The surface that this binder covers is a patch of hydrophobic side chains on the β-strands of an ASCH domain-containing protein from Kribbella sp. VKM Ac-2566, bordered by loops and the protein's C-terminal tail. The binder is a helical minibinder of 74 residues. Nothing here is measured: structures and binding effects alike are computational predictions.

The target sequence is: MSVHLAIMTEPYLSKVCTGEKYIESRLTKVNIAPFERASADDIVLFKRSGGAITAMALVEDTHFEYLSPREGPKSLAERYADGLGYEPGYLETKMQARFASLLWLREVRTVPKIALAKRGRQAWITVRPFAMHQSAPTSVGSPEMLF

The starting binder is: MLSPRRRRRRERRRRGRKGGSGALAKEREELYDALDILEKVYPYIDPELKPFFRDLYRRAEKRLAEVEALEAAQ

The two are predicted to dock like this:
Amino acid sequence: MSVHLAIMTEPYLSKVCTGEKYIESRLTKVNIAPFERASADDIVLFKRSGGAITAMALVEDTHFEYLSPREGPKSLAERYADGLGYEPGYLETKMQARFASLLWLREVRTVPKIALAKRGRQAWITVRPFAMHQSAPTSVGSPEMLF
Amino acid sequence: MLSPRRRRRRERRRRGRKGGSGALAKEREELYDALDILEKVYPYIDPELKPFFRDLYRRAEKRLAEVEALEAAQ
């Protein structure tokens, strides 16, 4: 189980909160989170760009696929149109994506505004118990989980 | 989770940390971000998930201490 922070803009955050958008998607040119790094029962926290966390959800299911340029994003958007909630023009900004991550959302709810301290410029952050880092061994001989 | 006093102490340590680059410095900044997220969200998490959050937080704290020790040893 992992915790994710997803940076959202309007109207997509509002659409998540109303249930109109029940599939969160991340289309990227490189292999970065959440591609193949999210699972059912993970927690997603939704934060406004330049703002606070205002909603959260559980992951119901995931789907990951590699995309051919233009045709891949187009085919994906058509296959999942009902839950994606894309605004006109959104897909055109993603035609060069090579990686698609789809997360079906359940138990979406609002939370009081939660301000975070300082944060980098990443649009998606995964807080995971299994990292690929091979850390120094623990003093008690137990394997150290990289965070 | 950390008390407000311990959380403020950790934030002061982060602000006092000078530059640095490379994989360890990147990991350190990611761990600080992770700890901040977990602490701030914890009060709103369903009770059945709180043990998971506590475990994840403890692991992140431990790894942060290791990363900082490794950086100091360079």

At the outset, the binder's second helix lays Ile37 against target Leu5 and Leu116, and Val41 against target Leu45. Its third helix brings Phe53 and Leu56 onto target Val3, while Asp46, in the connecting loop, forms a salt bridge with target Arg109. Each step mutates the working design, meaning the best binder so far, and is judged against it.

Step 1. With R59I introduced, the predicted affinity of the binder for the target falls sharply. Binder Arg59, in the third helix, only grazes target Pro129 and Met145, yet the isoleucine variant cannot be placed reliably on the target. Such light contacts do not explain the loss, although a β-branched, hydrophobic residue may suit this helical position poorly. Arg59 stays.

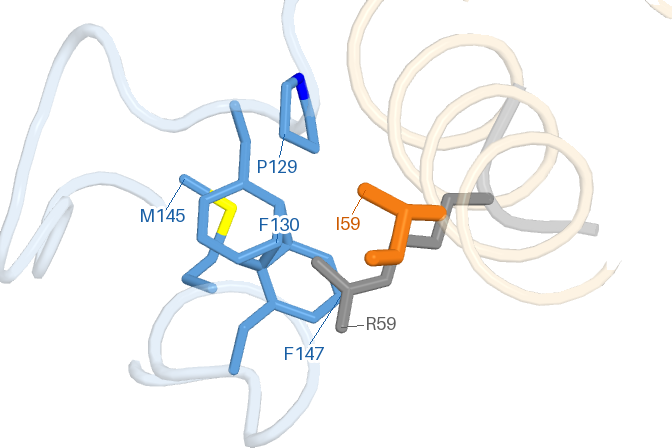
R59I is shown near target Pro129, Phe130, Met145 and Phe147, with the old side chain gray, the new one orange and the target's residues blue. In every panel, a dashed line is a polar contact in that particular model; a bond that most other predictions lack is treated as absent in the text.

Step 2. K62R probably makes no difference to predicted binding. Binder Lys62, in the third helix, has no lasting partner, whereas the longer arginine reaches target Met132. Binder Asp33 also comes to rest on target Arg119. Added contacts need not add up to a better design, and the mutation is not kept.

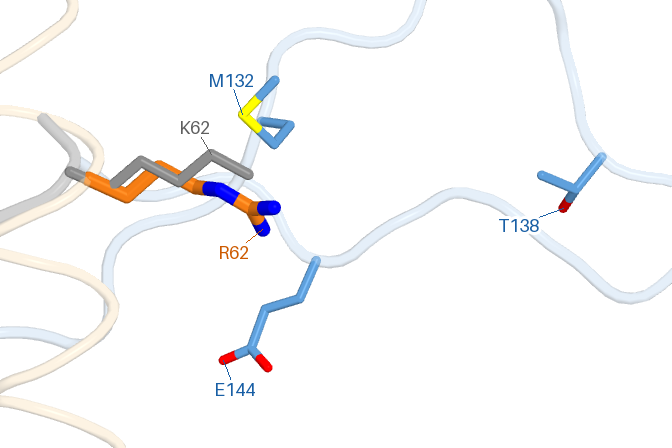
K62R is shown with target Met132, Thr138 and Glu144.

Step 3. With V41A+F52L, the computed affinity stays about where it was. Both binder side chains shrink but keep their partners: Ala41 still touches target Leu45, and Leu52, in the third helix, still touches target Met1. Elsewhere, binder Leu31, Ile37 and Lys62 pick up target Phe130, Ile125 and Met132, respectively. The mutations could each be neutral or could offset one another, and the pair is set aside.

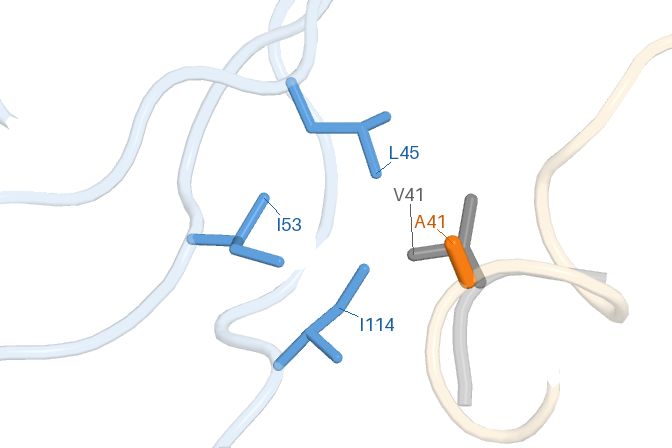
V41A is shown with target Leu45, Ile53 and Ile114.

Step 4. Here is the prediction for D33P+A60R: binding is far down. Binder Asp33, in the second helix, brushes target Lys118 and Arg119, and binder Ala60, in the third, sits against target Phe147. The variant has no dependable bound arrangement. Proline lacks the backbone amide hydrogen that a helix needs, and arginine may not fit where alanine does, so either could be responsible. Both are discarded.

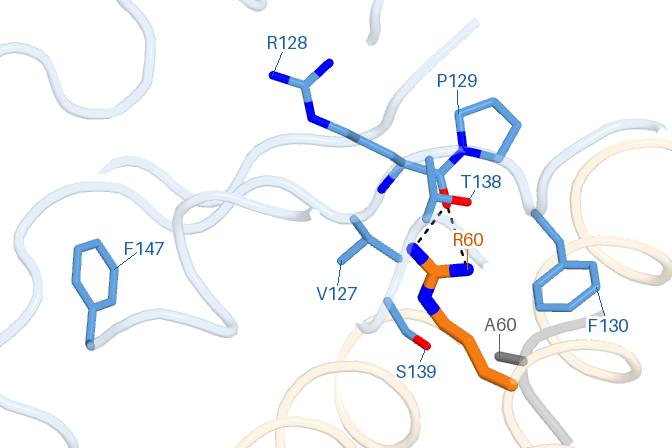
A60R is shown with target residues including Val127, Arg128, Pro129 and Phe147.

Step 5. Should the binder carry F52Y+A60F, its affinity is expected to fall steeply. Binder Phe52 gains a hydroxyl beside target Met1, and the methyl of binder Ala60, next to target Phe147, gains a whole ring. How the variant sits is uncertain. Crowding at position 60 would agree with step 4, but the tyrosine may contribute, and neither is retained.

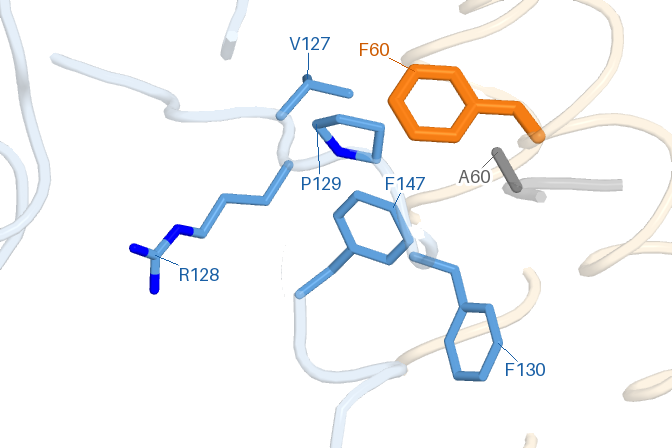
A60F is shown with target Val127, Arg128, Pro129, Phe130 and Phe147.

Step 6. With R59E introduced, the modelled affinity drops a long way. Reversing the charge near target Pro129 and Met145 leaves no convincing complex. Glutamate is polar and comfortable in helices, so the drawbacks of isoleucine cannot cover both results at this position. Binder Arg59 seems to supply something that its faint contacts do not reveal, and it remains.

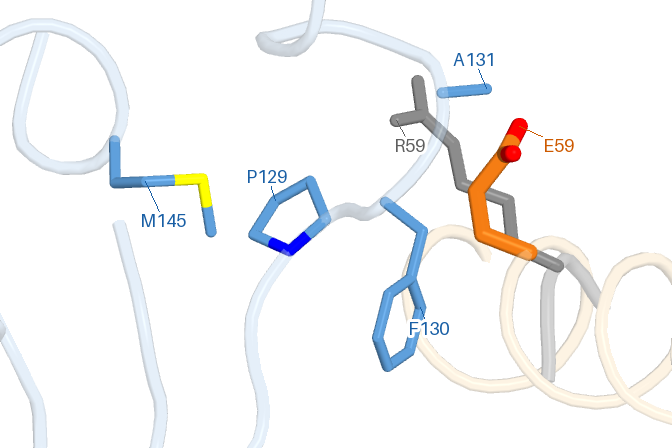
R59E is shown with target Pro129, Phe130, Ala131 and Met145.

Step 7. I37Y is predicted to impair binding severely. Binder Ile37 nestles against target Leu5 and Leu116 in the hydrophobic patch, while the tyrosine variant finds no well-defined position. The likely inference is that this site fits a compact aliphatic group and has little room for a long ring with a polar tip. Isoleucine is kept.

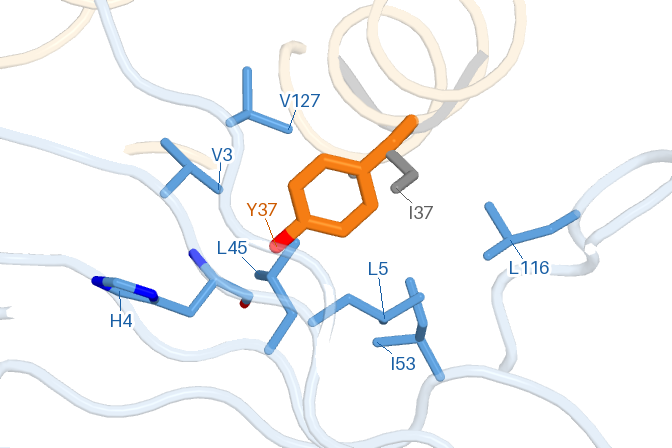
I37Y is overlaid on the working design's pose, among target Val3, Leu5, Leu45, Leu116 and Val127.

Step 8. With E27D+L56F, the predicted affinity falls greatly. Binder Glu27, in the second helix, has no persistent target contact, but binder Leu56 is surrounded by target Val3, Val127, Pro129 and Phe147. The variant's placement is unreliable. A ring in that enclosed space is a natural suspect, though aspartate also favors helices less than glutamate does. The pair is dropped with its effects unseparated.

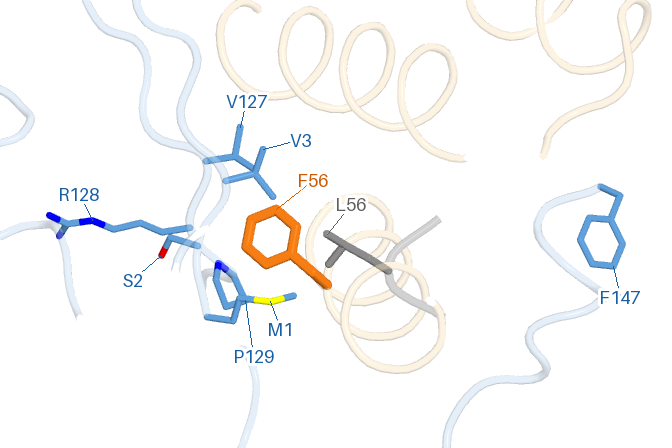
L56F is shown with target Met1, Val3, Val127, Pro129 and Phe147.

Step 9. For A60F+R63I, the computed verdict is that binding is far down. Binder Ala60 and Arg63 lie a helical turn apart, and both lean on target Phe147. Once they are replaced, no trustworthy complex emerges. Bulk at position 60 again accompanies a large loss, but removing Arg63 may matter too. The working design is unchanged.

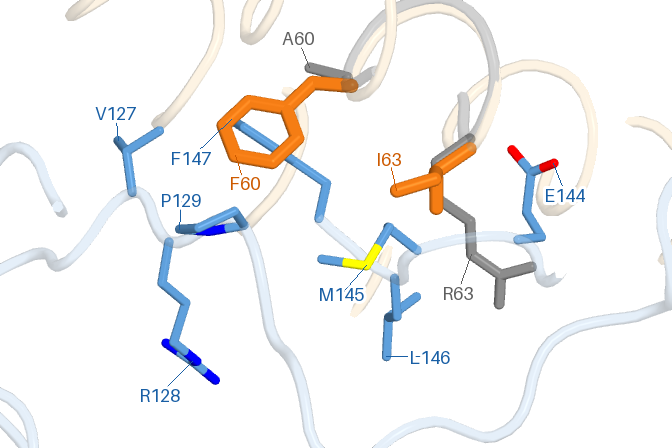
A60F+R63I is overlaid on the working design's pose, near target Val127, Pro129, Met145 and Phe147.

Step 10. Should the binder carry K40M+A60F, its affinity is predicted to fall heavily. Binder Lys40, in the second helix, lies along target Leu116, a contact that methionine could plausibly preserve, but the variant cannot be positioned with confidence. A60F now appears in three large losses with different companions. That suggests a need for a small residue there, although the mutation has not been tested alone. Neither change is adopted.

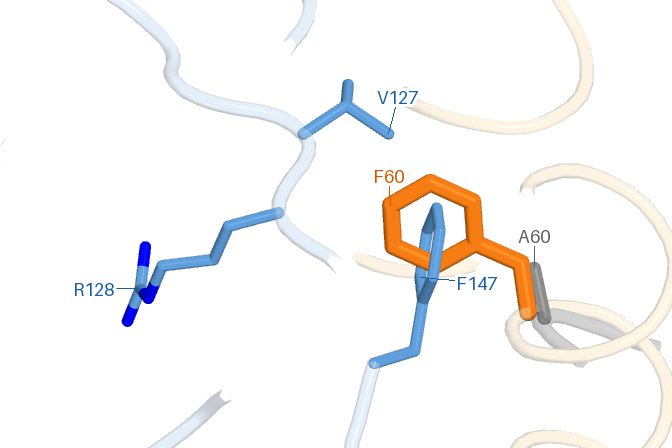
A60F is overlaid on the working design's pose, beside target Val127, Arg128 and Phe147.

Step 11. With K40A+R54V introduced, the predicted affinity rises. Binder Ala40 only skims target Ile114, Ala115 and Leu116, giving up the lysine's closer contact. In the third helix, binder Arg54 has no regular partner, whereas Val54 meets target Pro143 and Leu146.

The binder also shifts on the target. Its Leu31 gains target Phe130, its Glu39 and Tyr42 gain target Phe147, and its Asp36 loses a hydrogen bond to the backbone of target Ala117. Better hydrophobic contact with the target's tail may explain the gain, but neither mutation can be credited alone. Both enter the working design.

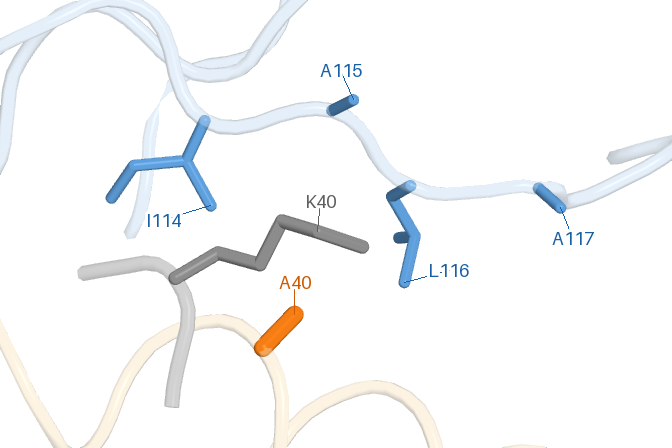
K40A is shown with target Ile114, Ala115, Leu116 and Ala117.

Step 12. F52L is predicted to improve binding. Binder Leu52 rests on target Met1 just as phenylalanine does, and the differences lie elsewhere. Binder Glu27 and Glu30 form salt bridges with target Arg128, and Glu30 also contacts target Phe130. Meanwhile, the backbone of binder Tyr44 loses its hydrogen bond to target Arg109, and binder Phe53 leaves target Ile43.

The smaller side chain may let the helices settle more favorably. The same mutation brings no net gain in step 3, where it comes with V41A and without K40A+R54V, so its value appears to depend on context. F52L is carried forward.

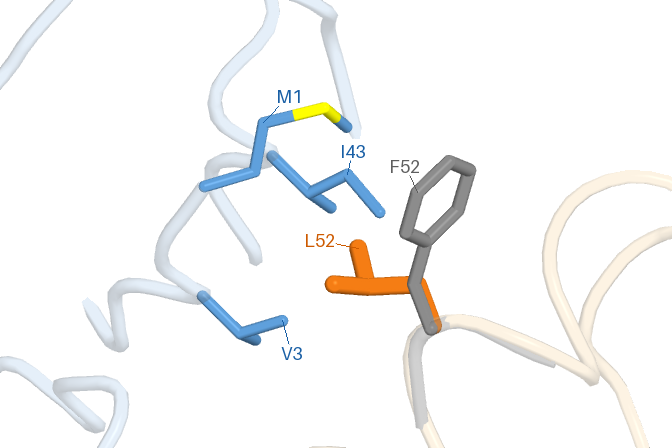
F52L is shown with target Met1, Val3 and Ile43.

Step 13. With R15A, the modelled affinity stays roughly where it was. Binder position 15 lies in the arginine-rich first helix, and neither side chain engages the target consistently. This charge seems dispensable, but removing it brings no advantage, so Arg15 stays.

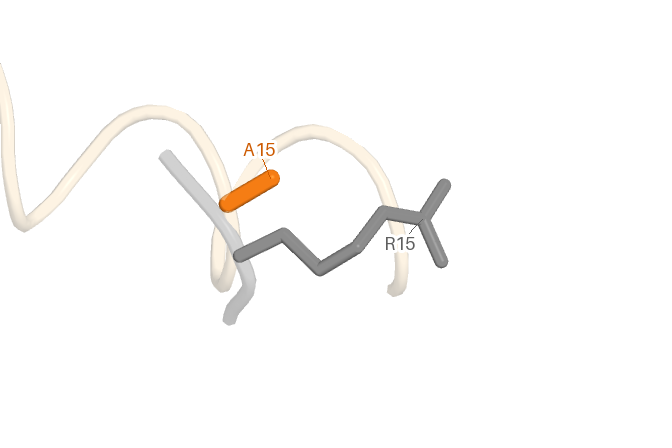
R15A is shown, with no target residue near enough to be drawn.

Step 14. Here is the prediction for L56F: binding is sharply down. Binder Leu56 now contacts target Val3 and Pro129, whereas Phe56 leaves Val3 and lies against target Val127, Arg128 and Pro129. The binder moves, and although its Phe53 regains target Ile43, its Glu27 and Glu30 lose their salt bridges to target Arg128. Binder Glu30 also parts from target Phe130. The ring seems to push the helices out of register, and could by itself account for the loss in step 8. Leu56 is retained.

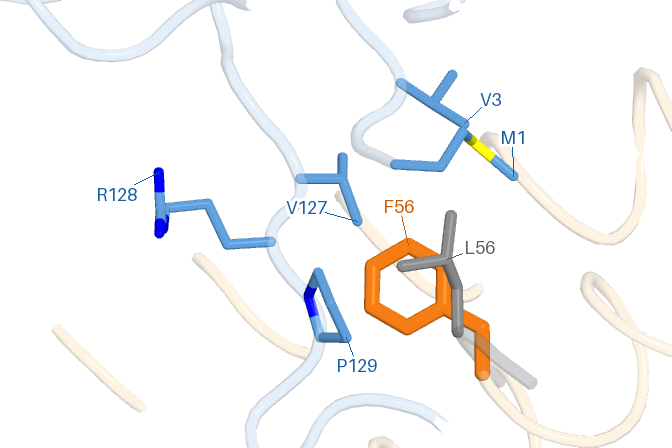
L56F is shown with target Met1, Val3, Val127, Arg128 and Pro129.

Step 15. Should the binder carry A23P+E39K, its affinity is expected to rise. Binder position 23 has no stable target contact before or after, and lies near the start of the second helix, where proline is generally easier to accommodate than in the middle. Binder Lys39 lies against target Phe147, as the glutamate does. Binder Arg13 is also no longer close to the like charge of target Arg119. Relief of that repulsion may help, as may a cation beside an aromatic ring, but the contributions cannot be separated. Both mutations join the working design.

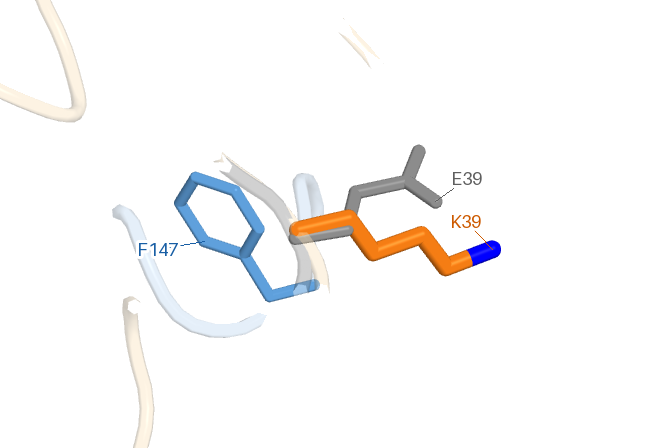
E39K is shown with target Phe147.

Step 16. With K39R+K62R introduced, the computed affinity holds about steady. Binder Arg39 loses the lysine's contact with target Phe147. Binder Arg62 keeps target Met132, trades target Gln134 for Thr138, and hydrogen-bonds to the backbone of target Ala136. These changes may cancel, or both may be minor, as K62R alone is in step 2. The lysines remain.

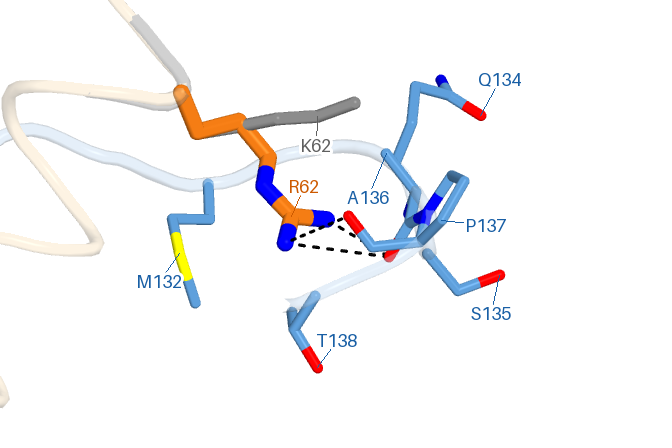
K62R is shown with target Met132, Gln134, Ala136 and Thr138.

Step 17. I45L probably makes no difference to modelled binding. Binder Ile45, in the loop between the second and third helices, touches target Met56, while leucine finds no consistent partner. This contact therefore seems to contribute little. The working design keeps Ile45.

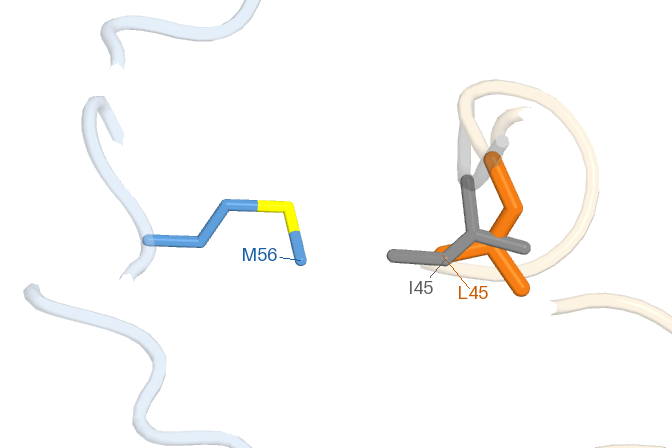
I45L is shown with target Met56.

Step 18. With V41W+I45F, the predicted affinity falls drastically. Binder Val41 fits against target Leu45 and Ile114, and binder Ile45 against target Met56, but with aromatic rings at both positions no credible complex is found. Alanine at 41 and leucine at 45 are tolerated in earlier steps, so excess size at one or both sites is the likely cause. The pair is rejected.

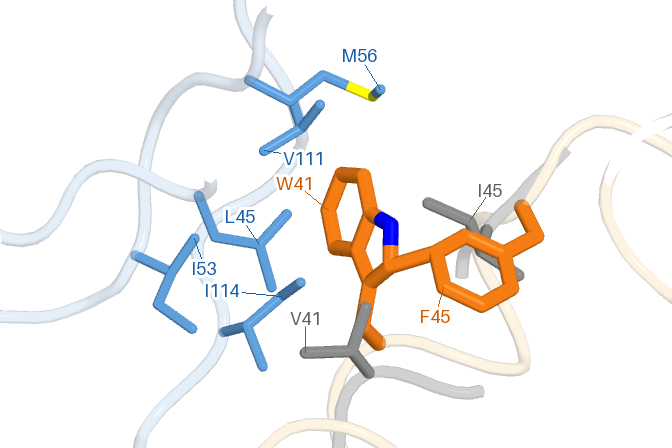
V41W+I45F is shown with target Leu45, Ile53, Met56, Val111 and Ile114.

The best design overall is the one from step 15. It carries A23P+E39K+K40A+F52L+R54V, is predicted to bind far better than the starting binder, and has a confidently modelled interface.

Its sequence is: MLSPRRRRRRERRRRGRKGGSGPLAKEREELYDALDILKAVYPYIDPELKPLFVDLYRRAEKRLAEVEALEAAQ

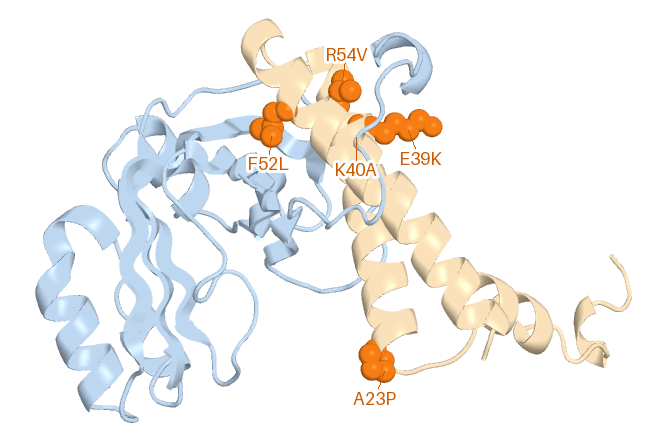
The whole final complex is shown with the target pale blue, the binder pale orange and the side chains that differ from the start as orange spheres.

For this target, the predictions favor a hydrophobic face of modest bulk over the strands. Binder Ile37 covers target Leu5, Leu116, Ile125 and Val127, binder Val41 meets target Leu45 and Ile114, and binder Phe53 and Leu56 cover target Val3. Beside target Met1, leucine is preferred to phenylalanine at binder position 52 once Ala40 and Val54 are present. Those two are favored as a pair, as are Pro23 and Lys39.

Around this face, the favored design sets acidic residues against the target's arginines: binder Glu27 and Glu30 with target Arg128, binder Asp36 with target Arg119, and binder Asp46 with target Arg109. Along the target's tail, it keeps the small binder Ala60 against target Phe130. It also keeps binder Arg59, which in the final complex lies along target Pro129, Phe130 and Met132 and hydrogen-bonds to the Phe130 backbone.

The predictions argue most directly against replacing binder Arg59 and against aromatic rings at binder positions 37 and 56. On the evidence of paired mutations, they also disfavor bulk at position 60, large rings at 41 and 45 together, and proline in the middle of the second helix.